Q: The target is an ATP-dependent DNA ligase family profile domain-containing protein from Alphaproteobacteria, possibly just one domain of it: MRGRKKPHGTENFILFDVVYQDGTRSSRRRIPSTHVGGLDGDKAVAALIEEQDRKIAEMSGVRRSPVKTFVRSSGQ

The starting binder is a nanobody: QVQLVESGGGLVQPGGSLRLSCVASGFTFSDYDYAYMGWFRQAPGKEREGLSLIDMDDSGGTSYSDSVKGRFTISRDNAKNTVYLQMNSLKPEDTAVYYCVALAVLGDSPYKYWGQGTQVTVSS

Predicted starting complex, target first:
Amino acid sequence: MRGRKKPHGTENFILFDVVYQDGTRSSRRRIPSTHVGGLDGDKAVAALIEEQDRKIAEMSGVRRSPVKTFVRSSGQ
Amino acid sequence: QVQLVESGGGLVQPGGSLRLSCVASGFTFSDYDYAYMGWFRQAPGKEREGLSLIDMDDSGGTSYSDSVKGRFTISRDNAKNTVYLQMNSLKPEDTAVYYCVALAVLGDSPYKYWGQGTQVTVSS
Repeated sequence: MRGRKKPHGTENFILFDVVYQDGTRSSRRRIPSTHVGGLDGDKAVAALIEEQDRKIAEMSGVRRSPVKTFVRSSGQ
Repeated sequence: QVQLVESGGGLVQPGGSLRLSCVASGFTFSDYDYAYMGWFRQAPGKEREGLSLIDMDDSGGTSYSDSVKGRFTISRDNAKNTVYLQMNSLKPEDTAVYYCVALAVLGDSPYKYWGQGTQVTVSS
């Protein structure tokens, strides 16, 4: 049986760790692999991270500071 | 079925402190692309207001609304589906029903789950 960490379509994700300008972090952020590695790959990844953050801010009214940097999570 | 149960509310004097707890059951954050737990409040006659979120990943990243930043601290117990809100320097305007919330996204679908709320009253 598939594990709980492998919902439909998760094989097509790359995981990123994010550091925000205020020093807070997020780990293992799921980004569709189709947006990684293209000509504007880092810009595309940054935009998706910020879109995910914007969606949570819309649901909560609580915003994160802007992204400072991100790297692929280890273990992929 | 997701259930969130708050505790720790009560009556406290201005300048005092309270610690709220929220125990989640039926919520497995790893089933989602990303997931948060956090706190909202609703004062009489006001809309619900988001206060703080904690990322349910290993980093436990936190965020706060301007209204509570510096006074309230969100935290979690990694071994339990439990989050806490430490509320310090309480003011009468903090009087409200405080709700635990779980927020998650899978694909394009948002999910929001609410507790039943716990009353906090700050009064002399």

Where do they meet?

A: Numbering each chain sequentially, the site spans a target strand from R25 to R30, a helix from Q52 to S60, and a loop carrying V62 and R64. Broadly, the binder's CDR2 lies along the strand, CDR3 meets the helix, and CDR1 reaches both. Every structure and binding verdict here is computed rather than measured.

Q: Binder A104 in CDR3 only grazes target M59. Is A104L likely to make the binder stickier?

A: No, likely far less sticky. No reliable pose emerges, so contacts cannot explain why, though leucine may be too bulky here.

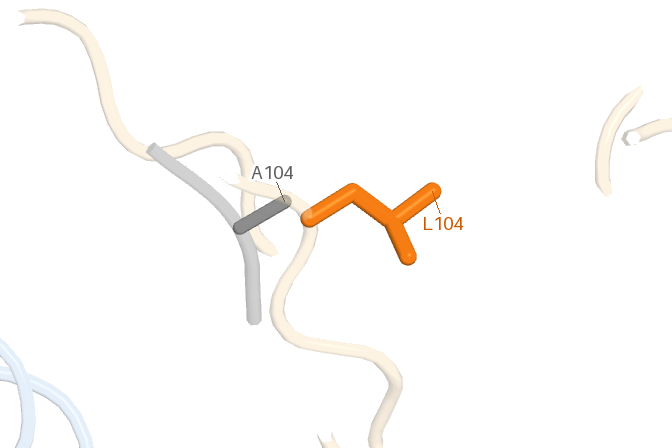
Close-up of A104L, with the old side chain gray and the new one orange; target residues, blue where shown, are too distant here. These views use one predicted model apiece and draw its polar contacts as dashes; only those that persist from model to model count as bonds in the text.

Q: Binder K112 in CDR3 rests against target M59 and hydrogen-bonds to its backbone. Could K112R cost some grip?

A: No, the predicted grip stays as before. Arginine loses the packing but keeps the hydrogen bond, which may suffice.

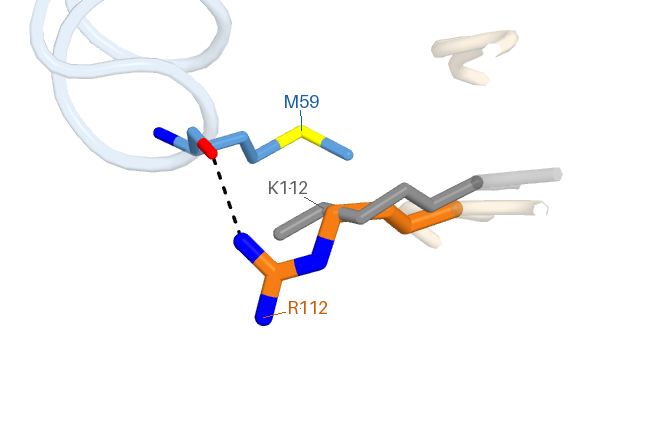
K112R with target M59.

Q: Binder S59 in CDR2 touches target R25 and hydrogen-bonds to its backbone. Is S59L harmful or helpful to the complex?

A: Helpful, by prediction, so it joins the parent sequence, the best design so far. Leucine gives up the bond but lies along target R25, S26 and S27, and that broader packing probably outweighs the loss.

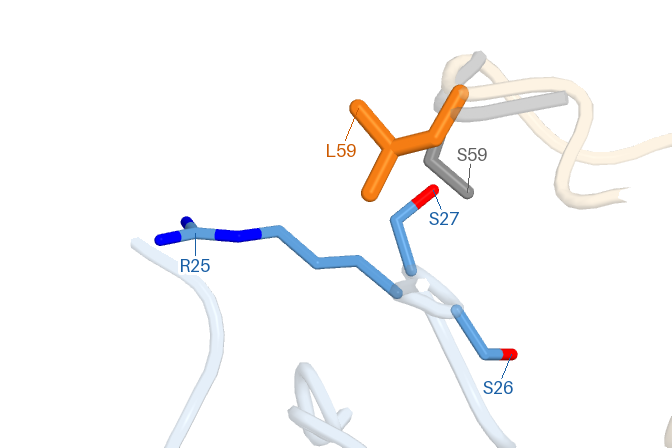
S59L with target R25, S26 and S27.

Q: Binder G107 in CDR3 brushes target K55. Is G107E likely to add stickiness?

A: No, likely unchanged. Despite the lysine's opposite charge, glutamate finds no lasting partner.

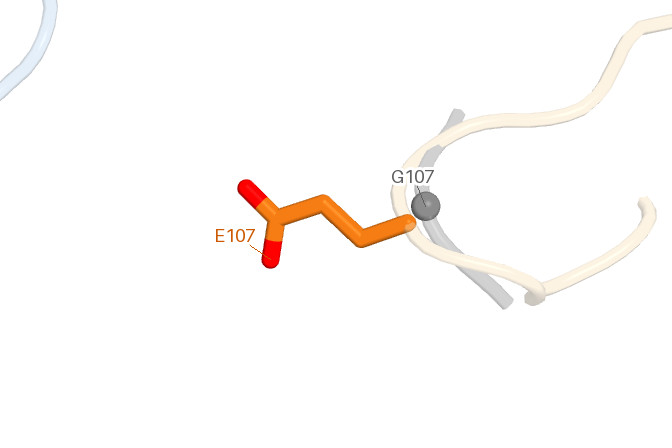
Close-up of G107E.

Q: Binder D55 in CDR2 hydrogen-bonds to target S26 and forms a salt bridge with target R64. Could D55W weaken the grip?

A: Yes, the modelled grip loosens greatly. Tryptophan makes no stable contact, and binder Y34, L59 and V105 lose their packing against target R29, R25 and K55, respectively. Replacing a small acid with a large ring probably shifts the whole pose.

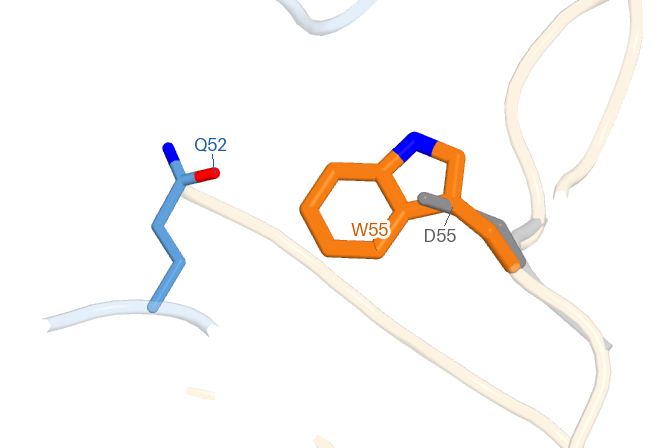
D55W with target Q52, the old binder laid onto the new pose.

Q: Binder D108 in CDR3 forms a salt bridge with target K55. Is D108Q harmful or helpful?

A: Neither; it is predicted to be roughly neutral. Glutamine hardly reaches the lysine, while binder L103 gains contact with target I56. The bridge seems dispensable, or its loss is offset.

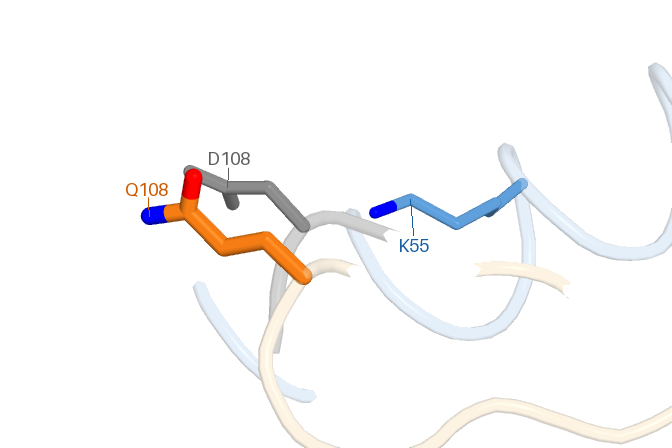
D108Q with target K55.

Q: Binder D57 in CDR2 hydrogen-bonds to target S26 and S27, including the latter's backbone, and rests against S27. Is D57E likely to be stickier?

A: No, likely less sticky. Glutamate touches target S27 and R28 without those bonds. Binder G50 gains a backbone bond to target S60, but binder L59 leaves target R25 and S26. In this parent sequence, the extra length seems to disturb the fit along the strand.

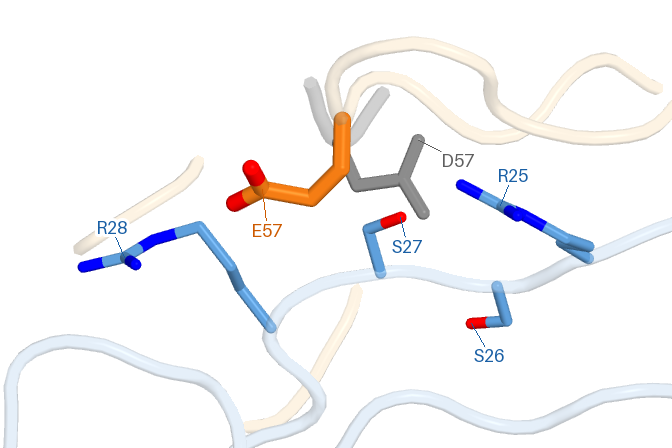
D57E with target R25 through R28.

Q: Binder L103 in CDR3 sits against target M59. Could L103V cost some grip?

A: Yes, the computed grip loosens sharply. Valine touches target I56 and M59, and binder Y36 gains a bond to target R29. However, binder Y34 loses contacts with target R29 and Q52, and binder D55 loses its salt bridge. The shorter, beta-branched side chain may reseat the binder.

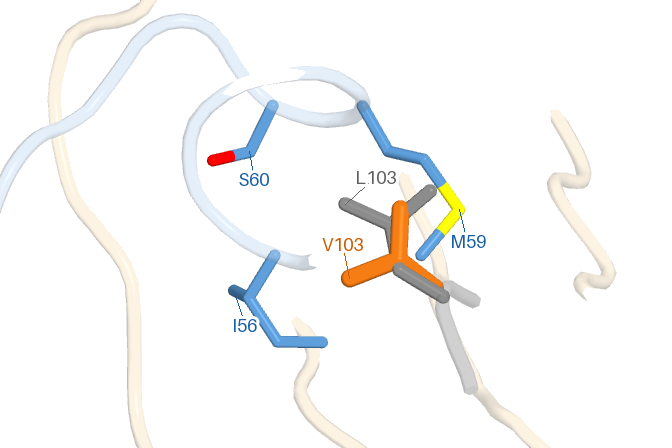
L103V with target I56, M59 and S60.

Q: Binder D33 in CDR1 leans on target R30. Does D33E harm or help?

A: It is predicted to harm. Glutamate reaches target F13 and P32, and its backbone bonds to that of target R30. These added contacts do not explain the decline.

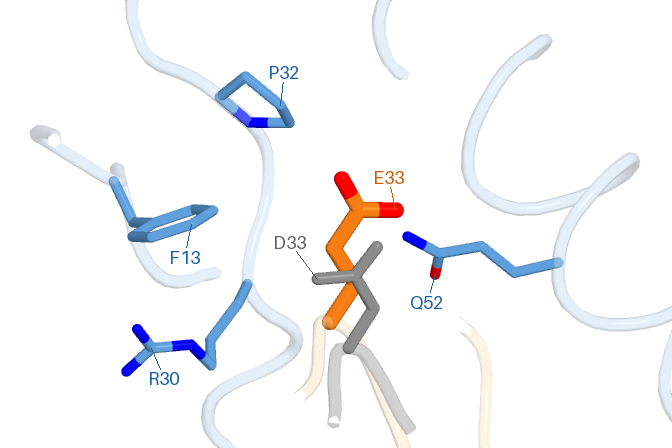
D33E with target F13, R30, P32 and Q52.

Q: Binder Y32 in CDR1 bonds through its backbone to target R30. Is Y32F likely to make a stickier candidate?

A: No, likely unchanged. The bond survives and binder L103 picks up target I56, so the hydroxyl appears unnecessary.

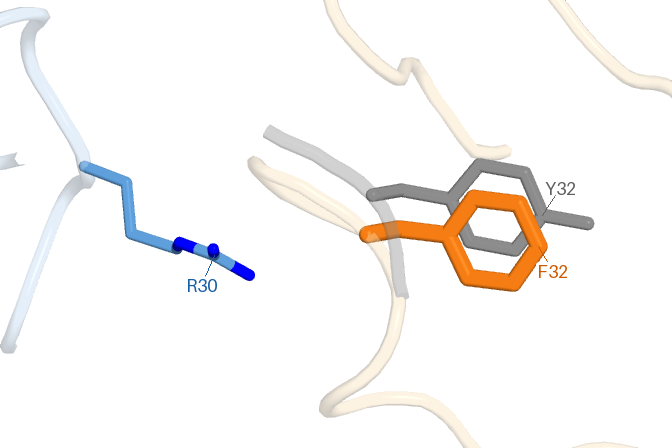
Y32F with target R30.

Q: Binder Y36 in CDR1 lies against target I56. Could Y36R loosen the grip?

A: No, the predicted grip tightens greatly, and Y36R joins S59L in the parent sequence. Arginine still touches target I56, although it sits near the like charge of target R64. Binder D33 gains a backbone bond with target R30, binder Y34 bonds to target R64, and binder L103 meets target I56. Hydrogen bonds from binder Y34 to target Q52 and binder D55 to target S26 disappear. The benefit may come from this resettling of neighbours.

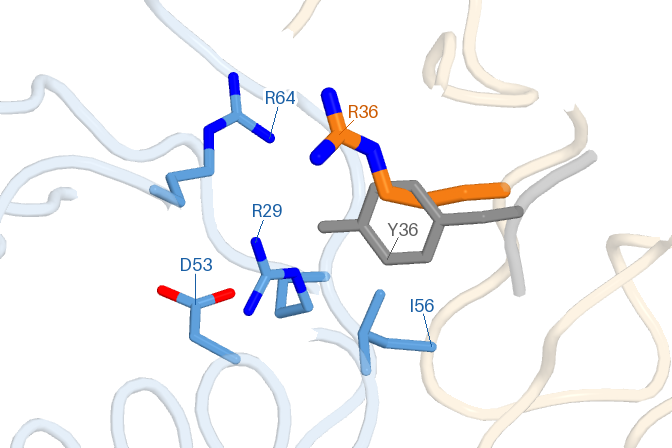
Y36R with target R29, D53, I56 and R64.

Q: Binder D55 now has just its salt bridge to target R64. Is D55L harmful or helpful?

A: Very harmful, by prediction. Leucine rests against target S26 and R64, binder Y34 switches from target R64 to target D53, and binder S63 bonds to target R64. Apparently none of this replaces the charge pair.

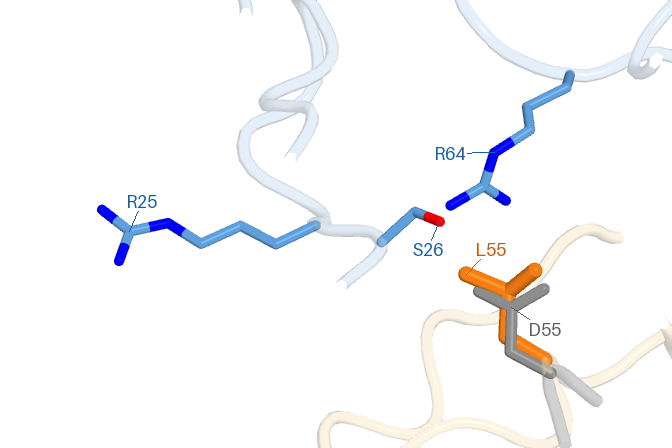
D55L with target R25, S26 and R64.

Q: Binder P110 in CDR3 presses against target M59. Is P110G likely to add stickiness?

A: No, likely unchanged. Glycine only skims the methionine, suggesting that the proline's contact contributes little.

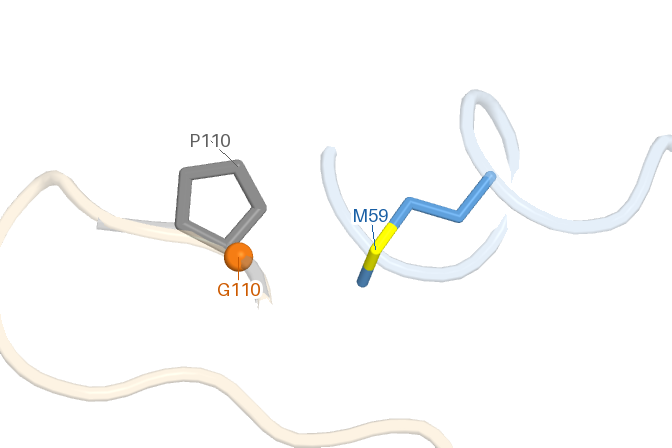
P110G with target M59.

Q: Binder S30 in CDR1 bonds through its backbone to target R30. Could S30E cost any grip?

A: No, the expected grip holds. The bond remains, presumably because it needs no particular side chain.

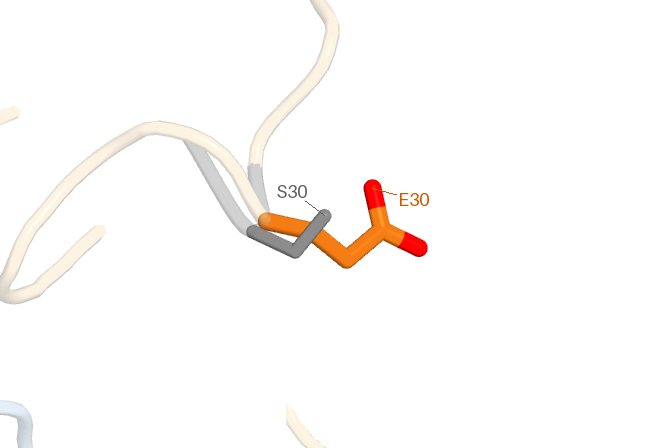
Close-up of S30E.

Q: Returning to binder D55 and its bridge to target R64, is D55T harmful or helpful?

A: The prediction is very harmful. There is no trustworthy pose to inspect, but threonine is small, so lost charge is a likelier common cause at this position than bulk.

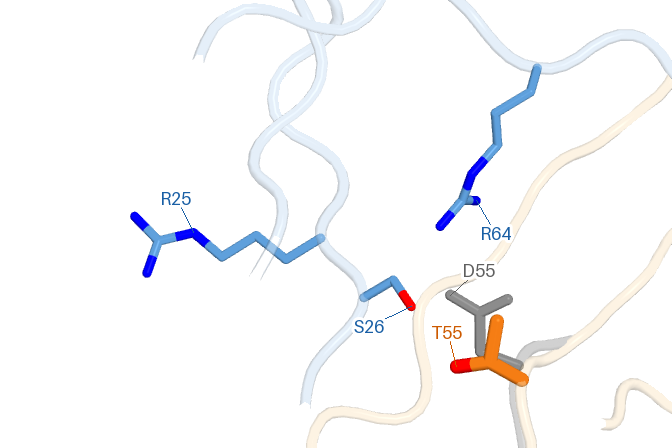
D55T with target R25, S26 and R64.

Q: Binder G61 in CDR2 lightly touches target R25 and R64. Is G61D likely to be stickier?

A: No, likely unchanged. Aspartate meets target T24 and bonds to the backbone of target R25, gains perhaps offset by the cost of shedding water.

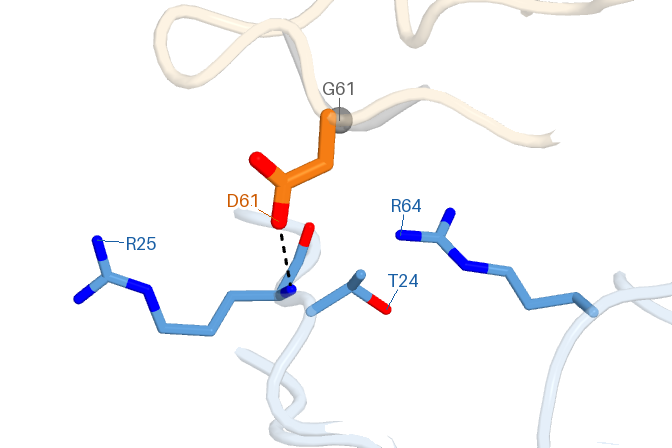
G61D with target T24, R25 and R64.

Q: Binder F29 in CDR1 has no persistent target contact. Could F29S weaken the grip?

A: No, the modelled grip stays as before, probably because serine also sits outside the interface.

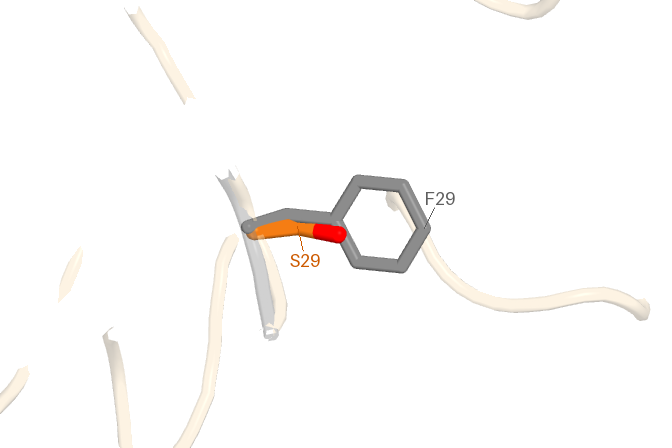
Close-up of F29S.

Q: Binder K112 still touches target M59 and bonds to its backbone. Is K112R harmful or helpful in this parent sequence?

A: Neither; the substitution is again computed as roughly neutral. This time arginine keeps both contacts, so either long, basic side chain seems to serve.

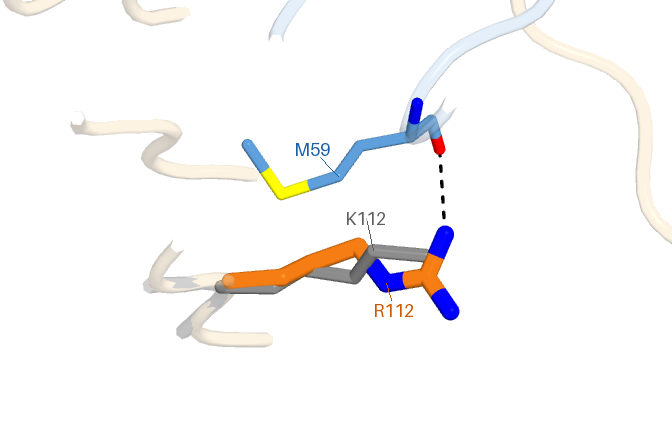
K112R beside target M59.

Q: Binder D57 now rests on target S27, bonding to its side chain and backbone. Is D57E likely to be stickier alongside Y36R?

A: No, likely unchanged. Glutamate again trades its bonds for packing against target S27 and R28. Binder L59 loses only target S26, which binder D55 now touches and bonds to, possibly cancelling the earlier penalty.

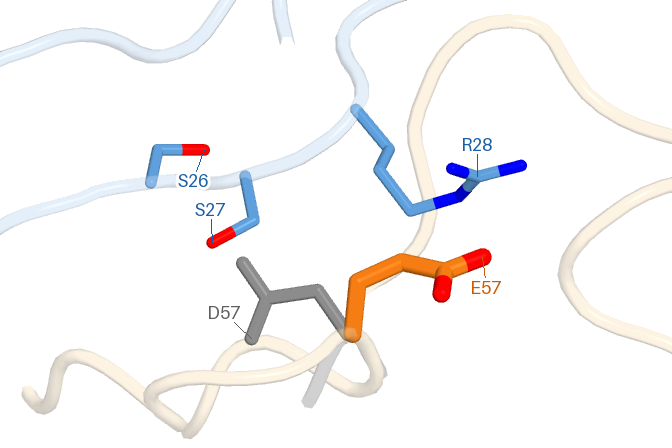
D57E with target S26, S27 and R28.

Q: Which candidate is best overall?

A: S59L+Y36R, which is predicted to bind far better than the start: QVQLVESGGGLVQPGGSLRLSCVASGFTFSDYDYARMGWFRQAPGKEREGLSLIDMDDLGGTSYSDSVKGRFTISRDNAKNTVYLQMNSLKPEDTAVYYCVALAVLGDSPYKYWGQGTQVTVSS

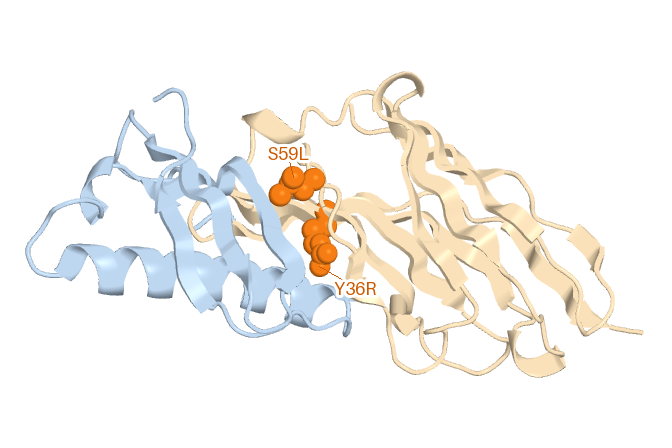
The whole final complex, with the target pale blue, the binder pale orange, and binder R36 and L59 as orange spheres.

Q: What does this target want from a binder?

A: Along the target's strand and loop, the predictions favor aspartate at binder position 55 to pair with target R64, leucine at binder 59 to cover target R25 to S27, and aspartate at binder 57 to hydrogen-bond with target S27. At the helix, they favor leucine at binder 103 against target I56 and M59, and arginine at binder 36 against target I56 despite the nearby positive charge. Binder Y34 spans strand and helix, though no substitution tests it, and binder D33 pairs with target R30.

In the binder, the predictions strongly disfavor removing the charge at 55, shortening 103 to valine, or enlarging 104 to leucine. They also disfavor glutamate at 33, while glutamate at 57 is neutral at best. The substitutions tried at binder 29, 30, 32, 61, 107, 108, 110 and 112 change little, so simply adding acids near this arginine-rich site brings no predicted gain.